# Substitutions in a minibinder against GlpE

The target was the thiosulfate sulfurtransferase GlpE from Thalassolituus.

Target sequence: MSFECINIAEAKTLLEENEVRIADIRDAMSFNENHMKDAVNVNNENLPEFLQNTPRDTPLIVCCYHGNSSKQAAQFFAEQGYTRVFSLDGGFEMWKMAVPELCVR

Starting binder sequence: MDELEEIINKIIDILDDIRGLVLDLKNFFEQREIIRRYIEENYDEDEAEEKLERLEERAKESIEEFKEQFYEEEQKLREYLSKLKDYLRRQ

Here is the predicted structure of the unmutated complex.
Amino acid sequence: MSFECINIAEAKTLLEENEVRIADIRDAMSFNENHMKDAVNVNNENLPEFLQNTPRDTPLIVCCYHGNSSKQAAQFFAEQGYTRVFSLDGGFEMWKMAVPELCVR
Amino acid sequence: MDELEEIINKIIDILDDIRGLVLDLKNFFEQREIIRRYIEENYDEDEAEEKLERLEERAKESIEEFKEQFYEEEQKLREYLSKLKDYLRRQ
């Protein structure tokens, strides 16, 4: 059970072709300031609810600040039985530069 | 854009990248602890031990990546601070 790393273009394609869940693992203040459209801020307090409410066959993009810590979280989700888990290369910092139209404040 | 403005803007960009890497590193350690606790609470001893070993392997890879990223940003910052010092000496 493992995850894949995807770049911005691959993530855009995935979002266009699927119903995708986006797990943003950054701190709440950073998330509230700006985040990927439709992302859920996943933390210690809501992790059980997120796992309970997100079907295991749902394509899942994991987003952090620069794409490093999201790999650890993506591995965790894959081990929880999610079959299509992706770590976003470059994180939200690259996403907001490349695709500002898919960000919300 | 004049030379000084270009140097300053680049330094600011580098500092923003470093800020993001520091936040990502902080997040990495926080997430590692959350995951460790979840594994310990939700799996039996043998299965938990196996999962914790994989977590450690992933953690080692992540730490090496952080080291490389910080080194790269440090080198960029050194370069542009040197450019700024040189500019100021010419004034």

All structures and binding outcomes here were computed predictions, and none was checked by experiment.

## Trial 1: Phe28Arg, Ile34Thr, Arg54Leu

The starting design served as the first template, the running best against which a variant was compared. Its Phe28 lay against target Gln72 and made a backbone hydrogen bond to it, Ile34 touched target Asn44, and Arg54 formed a salt bridge with target Glu79.

Replacing all three caused a large predicted loss. The binder could no longer be placed reliably, so the damage could not be traced to any one contact.

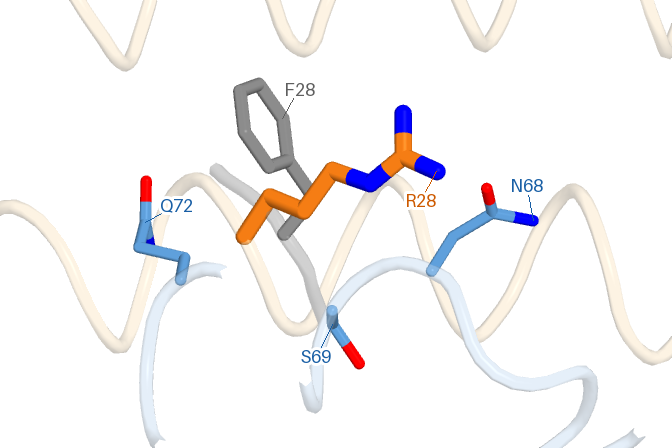
Phe28Arg near target Asn68, Ser69 and Gln72, with the old side chain in gray, the new one in orange and target residues in blue. Each close-up shows one of several predicted models, with close polar atoms joined by dashes; the text counts only contacts that most of the models share.

## Trial 2: Leu23Val, Ile34Val, Tyr38Leu

Three side chains on the binder's first helix were shortened. Leu23 had rested on target Tyr65, Ile34 on target Asn44, and Tyr38 on target Leu51 and Phe76.

The variant ranked far lower, and no dependable binding arrangement emerged. Trimming all three together may have removed too much nonpolar surface from the interface.

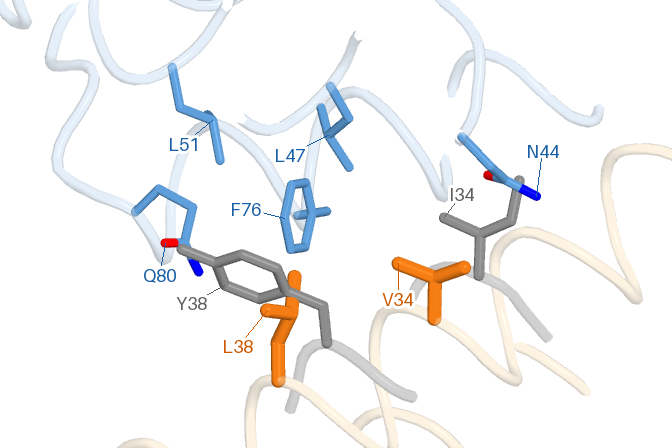
Tyr38Leu and Ile34Val with target Asn44, Leu47, Leu51, Phe76 and Gln80.

## Trial 3: Arg32Leu, Lys51Ser, Phe66Leu

Binder Arg32 and Lys51 only grazed target Gln72 and Glu79, respectively, while Phe66, on the second helix, sat against target Asn68.

Predicted binding was reduced, and the binder's position became uncertain. Phe66 had the most substantial contact to lose, making it a plausible cause, though it was never changed alone.

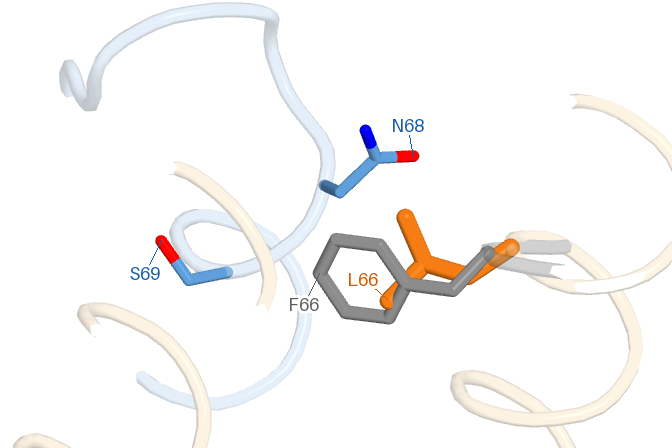
Phe66Leu beside target Asn68 and Ser69.

## Trial 4: Arg32Met, Ile34Leu, Ser62Thr

In the template, Ile34 contacted target Asn44, whereas Arg32 and Ser62 just reached target Gln72 and Asn68, respectively.

This combination came out far behind in the prediction. It gave no trustworthy model of the complex, so contacts could not explain why fairly mild substitutions cost so much.

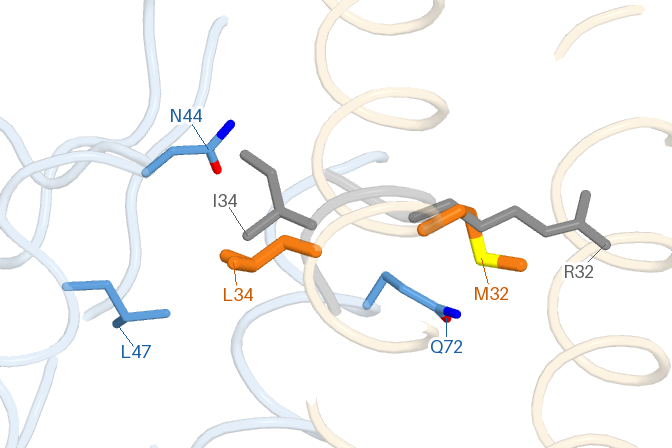
Ile34Leu and Arg32Met with target Asn44, Leu47 and Gln72.

## Trial 5: Gln31Met

Gln31, on the binder's first helix, held a polar side chain against target Ile25.

Methionine ranked higher, and this variant became the template. Met31 kept the contact with target Ile25 and also reached Ala73, suggesting that a flexible, nonpolar side chain suited this hydrophobic spot better than an amide. Elsewhere, binder Asp24 traded a hydrogen bond to target Ser69 for one to Asn68, and binder Glu65 lost its salt bridge with target Lys71.

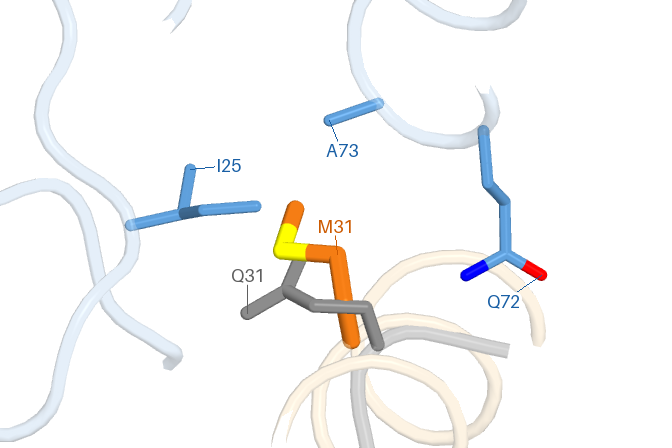
Gln31Met among target Ile25, Gln72 and Ala73.

## Trial 6: Gly20Thr, Arg32Lys

Both first-helix positions made only glancing contact, Gly20 with target His66 and Arg32 with target Gln72.

The pair brought a predicted gain and was carried forward. Thr20 hydrogen-bonded to target His66 and fitted against both His66 and Glu93, while Lys32 settled against target Gln72. The backbone of binder Leu21 also bonded to His66, although binder Asp24 lost hydrogen bonds to that target loop's backbone. Giving position 20 a small polar side chain probably helped, but its effect was not separated from that of Lys32.

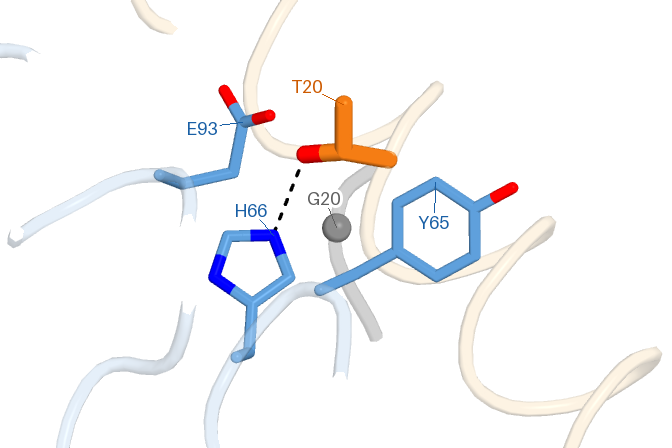
Gly20Thr with target Tyr65, His66 and Glu93.

## Trial 7: Leu23Met, Phe28Glu, Tyr38His

Binder Leu23 touched target Tyr65, Phe28 covered target Ser69 and Gln72, and Tyr38 leaned on target Leu51 and Phe76.

The variant ranked lower than the template. Met23 added contact with target Asp27, Glu28 hydrogen-bonded to target Gln72, and His38 bonded to target Gln80. However, position 28 no longer covered Ser69, position 38 left Leu51, and binder Met31 lost target Ile25. The new polar contacts apparently did not make up for the lost packing.

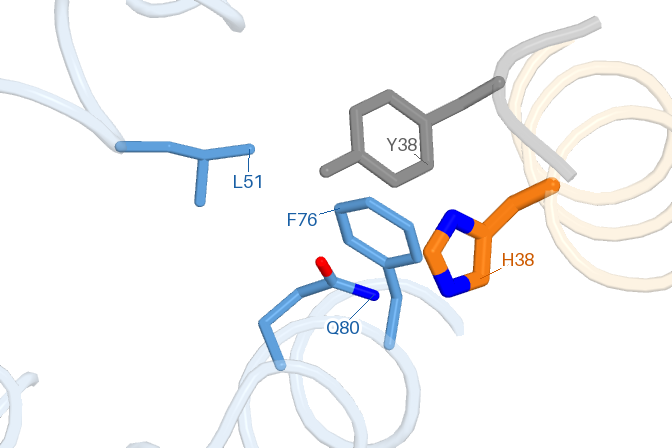
Tyr38His near target Leu51, Phe76 and Gln80.

## Trial 8: Asp24Ser, Asn27Trp

Binder Asp24 nestled against target Tyr65 and His66 and hydrogen-bonded to Asn68 and Ser69. One turn along, binder Asn27 also touched Tyr65 and bonded to target Ser69 and the backbone of Ile25.

Predicted binding fell sharply, with no credible placement of the binder. Serine may have been too short to keep the aspartate's bonds, and tryptophan too bulky for the neighboring space.

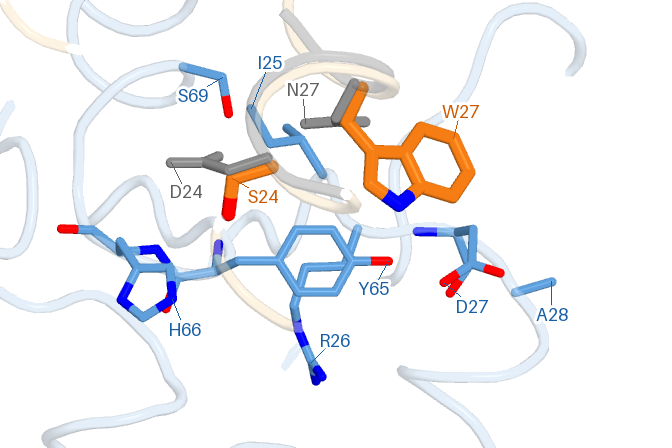
Asn27Trp and Asp24Ser, overlaid on the template's pose, with target residues including Ile25, Tyr65, His66 and Ser69.

## Trial 9: Met31Arg, Arg37Lys, Glu65Lys

Binder Met31 contacted target Ile25 and Ala73. In this template's model, Arg37 hydrogen-bonded to target Asn44, and Glu65 again paired with target Lys71.

The result was a large predicted loss. Arg31 still touched target Ile25 and bonded to the backbones of Ile25 and Val42, but lost Ala73. Lys37 made no lasting contact, and Lys65 merely brushed target Asn68. A charge in a hydrophobic spot and the broken salt bridge could both have contributed.

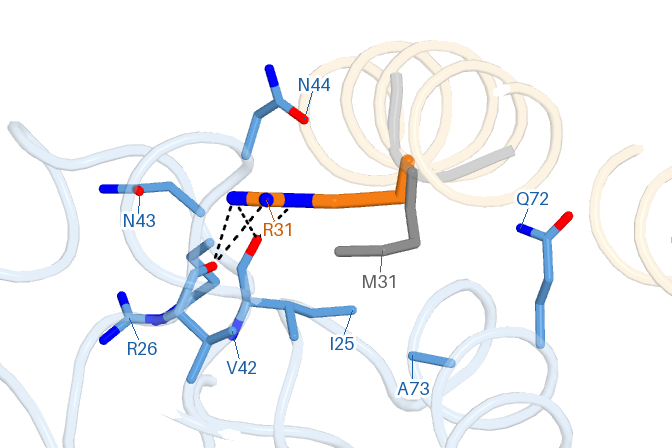
Met31Arg with target residues including Ile25, Val42 and Ala73.

## Trial 10: Thr20Lys, Arg58Lys

Binder Thr20 bonded to target His66 and touched Glu93. On the second helix, Arg58 lay along target Gln75 and formed a salt bridge with Glu79.

The double lysine variant ranked much lower. Lys20 still touched His66 but lost the hydrogen bond and the Glu93 contact, and binder Leu21 also lost hold of His66. Lys58 scarcely reached Gln75. Neither lysine paired with the nearby target glutamate, suggesting that fit mattered more than charge alone.

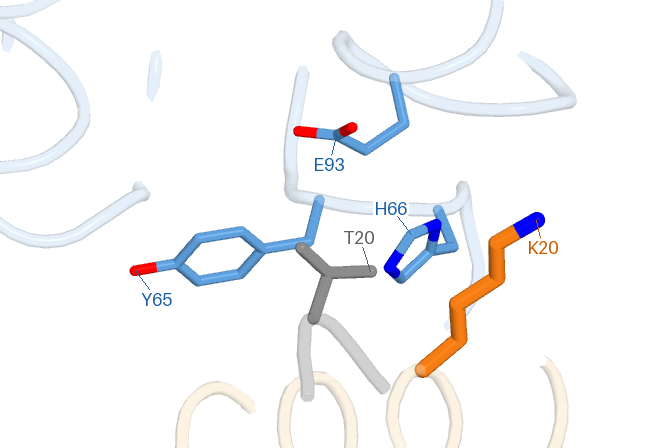
Thr20Lys beside target Tyr65, His66 and Glu93.

## Trial 11: Asp17Asn, Arg58Met

Binder Asp17 lightly touched target His66, and Arg58 engaged target Gln75 and Glu79.

Predicted binding was essentially unchanged, and the template was kept. Asn17 remained peripheral. Met58 gave up the salt bridge but lay against target Phe3, Lys71, Gln72 and Gln75, so broader packing may have offset the lost charge pair.

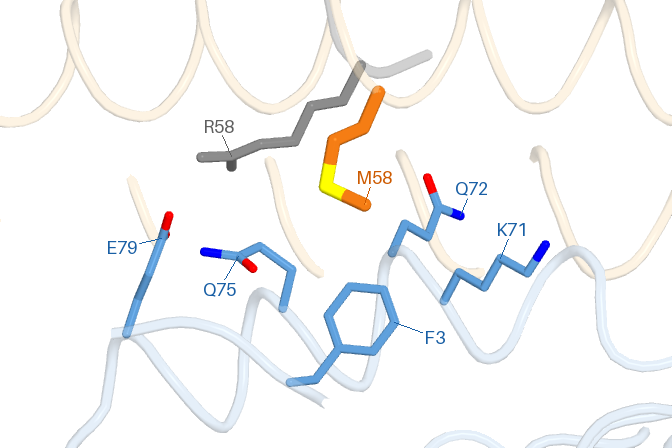
Arg58Met with target Phe3, Lys71, Gln72, Gln75 and Glu79.

## Trial 12: Asn27Ala, Ile34Val, Lys51Arg

Binder Asn27 touched target Tyr65 and hydrogen-bonded to Ser69 and the Ile25 backbone. Binder Ile34 met target Asn44, while Lys51 had no persistent partner on the target.

The variant came out ahead in the prediction, and all three substitutions entered the template. Ala27 kept the Tyr65 contact without either hydrogen bond. Val34 retained Asn44 and, along with binder Tyr38, gained target Leu47, while Arg51 skimmed target Glu79 and Gln80.

The smaller side chains may have let the helix sit closer, and the asparagine's bonds may not have repaid the cost of removing water from its amide. No substitution was isolated, but Ile34Val had also appeared in trial 2, so that loss probably depended on its companions or the earlier template.

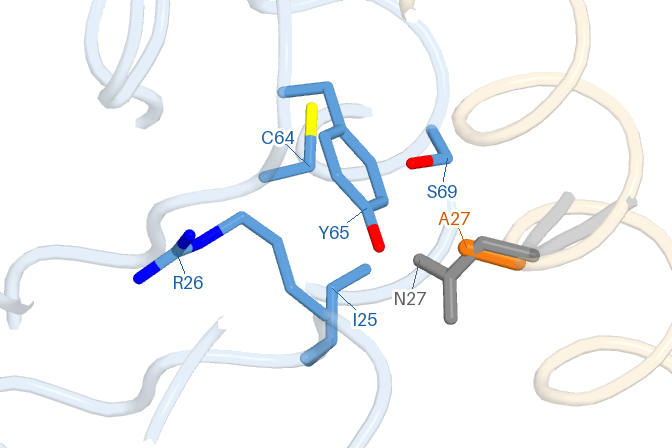
Asn27Ala among target Ile25, Arg26, Cys64, Tyr65 and Ser69.

## Trial 13: Val22Ala, Arg37Glu, Ser62Gln

Binder Val22 and Ser62 had no consistent target contact, and Arg37 now only grazed target Asn44.

The variant ranked about level with the template and was not adopted. Gln62 reached the backbone of target Asn68 with a hydrogen bond, Ala22 stayed off the interface, and Glu37 remained marginal. The new bond may simply have replaced one to water.

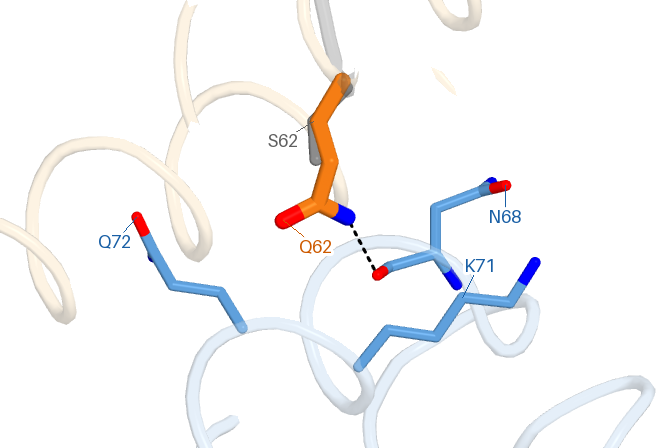
Ser62Gln near target Asn68, Lys71 and Gln72.

## Trial 14: Asp24Leu

Binder Asp24 sat against target Tyr65 and His66, hydrogen-bonding to Ser69 and to both the backbone and side chain of Asn68.

This single substitution greatly reduced predicted binding and left no reliable docked position. Leucine is branched like aspartate, but its side chain cannot accept hydrogen bonds. The polar network at position 24 therefore appeared to anchor the interface, which could also account for trial 8.

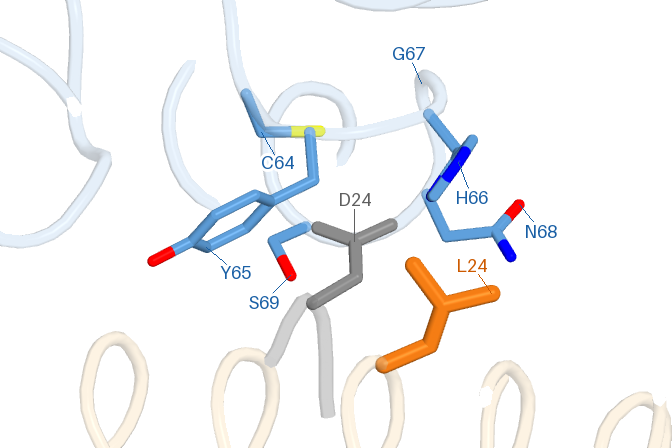
Asp24Leu beside the target stretch from Cys64 to Ser69.

## Trial 15: Arg37Glu

The charge was reversed at binder Arg37, which made faint contact with target Asn44.

The ranking hardly moved, and the template stood. Glu37 touched Asn44 just as lightly, suggesting that charge mattered little at this edge of the interface.

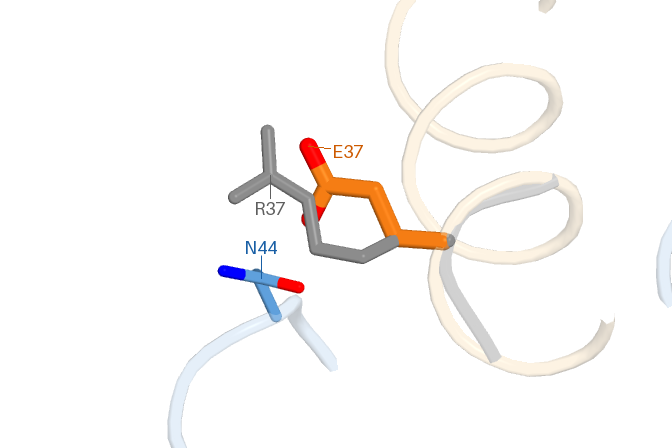
Arg37Glu next to target Asn44.

## Trial 16: Arg37Glu, Leu52Ile, Ser62Gln

The same reversal near target Asn44 was combined with substitutions at Leu52 and Ser62, second-helix residues without stable target contacts.

There was no clear predicted gain or loss, and nothing was carried forward. Neither Glu37 nor Ile52 held on to the target. Gln62 again bonded to the backbone of target Asn68, apparently with little net benefit.

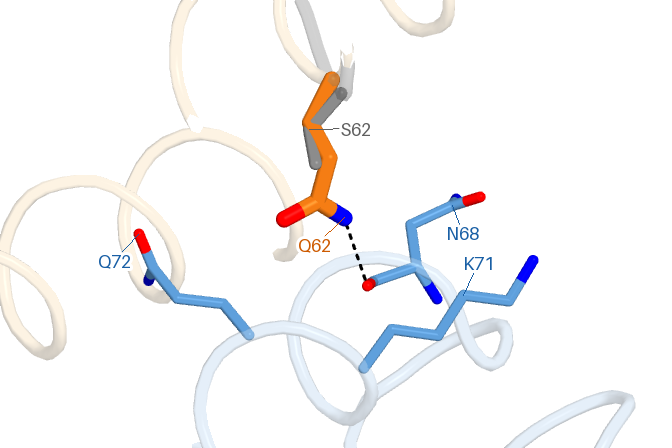
Ser62Gln with target Asn68, Lys71 and Gln72.

## Trial 17: Ile8Leu

Ile8, early in the binder's first helix, lay away from the target.

Predicted binding stayed about the same, so the template kept isoleucine. Leu8 made no target contact either, and so conservative a swap probably left the helix undisturbed.

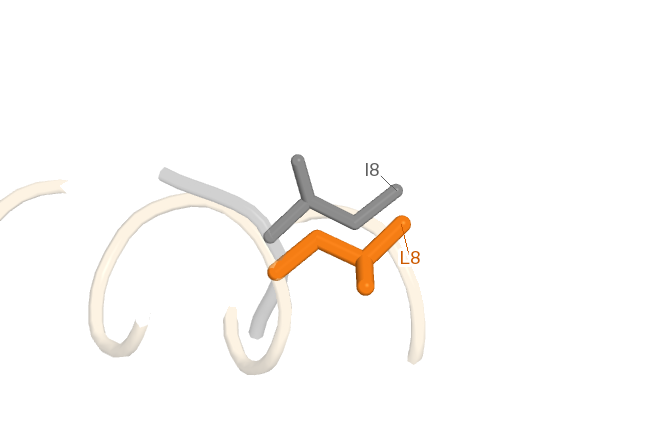
Ile8Leu, with no target residue close enough to be drawn.

## Trial 18: Arg19Ile, Ser62Gln

Neither Arg19 on the binder's first helix nor Ser62 on its second had a regular target partner.

The variant roughly tied with the template in the prediction and did not replace it. Ile19 remained out of contact. Gln62 bonded to the backbone of target Asn68 and touched Gln72, while binder Asp24 lost contact with target His66. Once more, extra contact at position 62 seemed to add little.

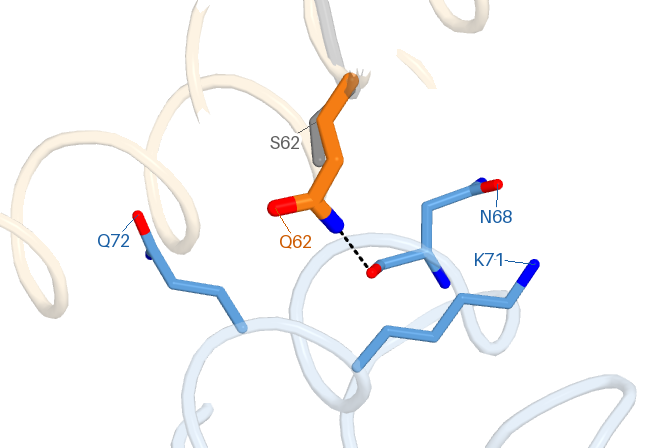
Ser62Gln alongside target Asn68, Lys71 and Gln72.

## The final design

The best design overall came from trial 12 and carried Gly20Thr, Asn27Ala, Gln31Met, Arg32Lys, Ile34Val and Lys51Arg. It ranked far higher than the starting design, and its interface was predicted with confidence.

Final binder sequence: MDELEEIINKIIDILDDIRTLVLDLKAFFEMKEVIRRYIEENYDEDEAEERLERLEERAKESIEEFKEQFYEEEQKLREYLSKLKDYLRRQ

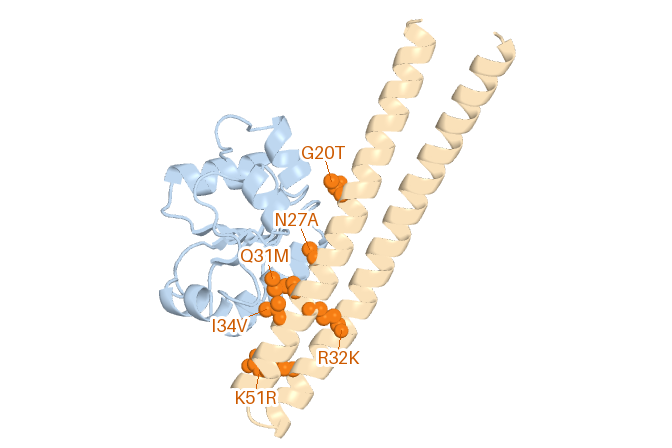
The whole final complex, with the target in pale blue, the binder in pale orange and side chains that differ from the start as orange spheres.

## What GlpE wants from a binder

The predictions favored an interface carried mainly by the binder's first helix. The clearest evidence, from single substitutions, supported aspartate at position 24, hydrogen-bonding to target Asn68 and Ser69, and nonpolar methionine at 31, against target Ile25. Combined substitutions supported threonine at 20 beside target His66, alanine at 27 against Tyr65, lysine at 32 along Gln72, and valine at 34 near Leu47.

The best-ranked designs also kept aromatic rings: binder Phe28 over target Ser69 and Gln72, Tyr38 on target Leu47, Leu51 and Phe76, and Phe66 against target Asn68. Every variant that replaced one ranked lower, though always with other substitutions present. Binder positions 8, 17, 19, 22 and 52 tolerated the swaps tried, and Glu37, Met58 and Gln62 appeared in variants with no clear predicted change.

Above all, the predictions argued against removing binder Asp24. With less certainty, they disfavored bulk at 27, charge at 28 or 31, and lysines at 20 and 58 together. An added hydrogen bond did not reliably improve predicted binding, especially when existing packing was lost along with it.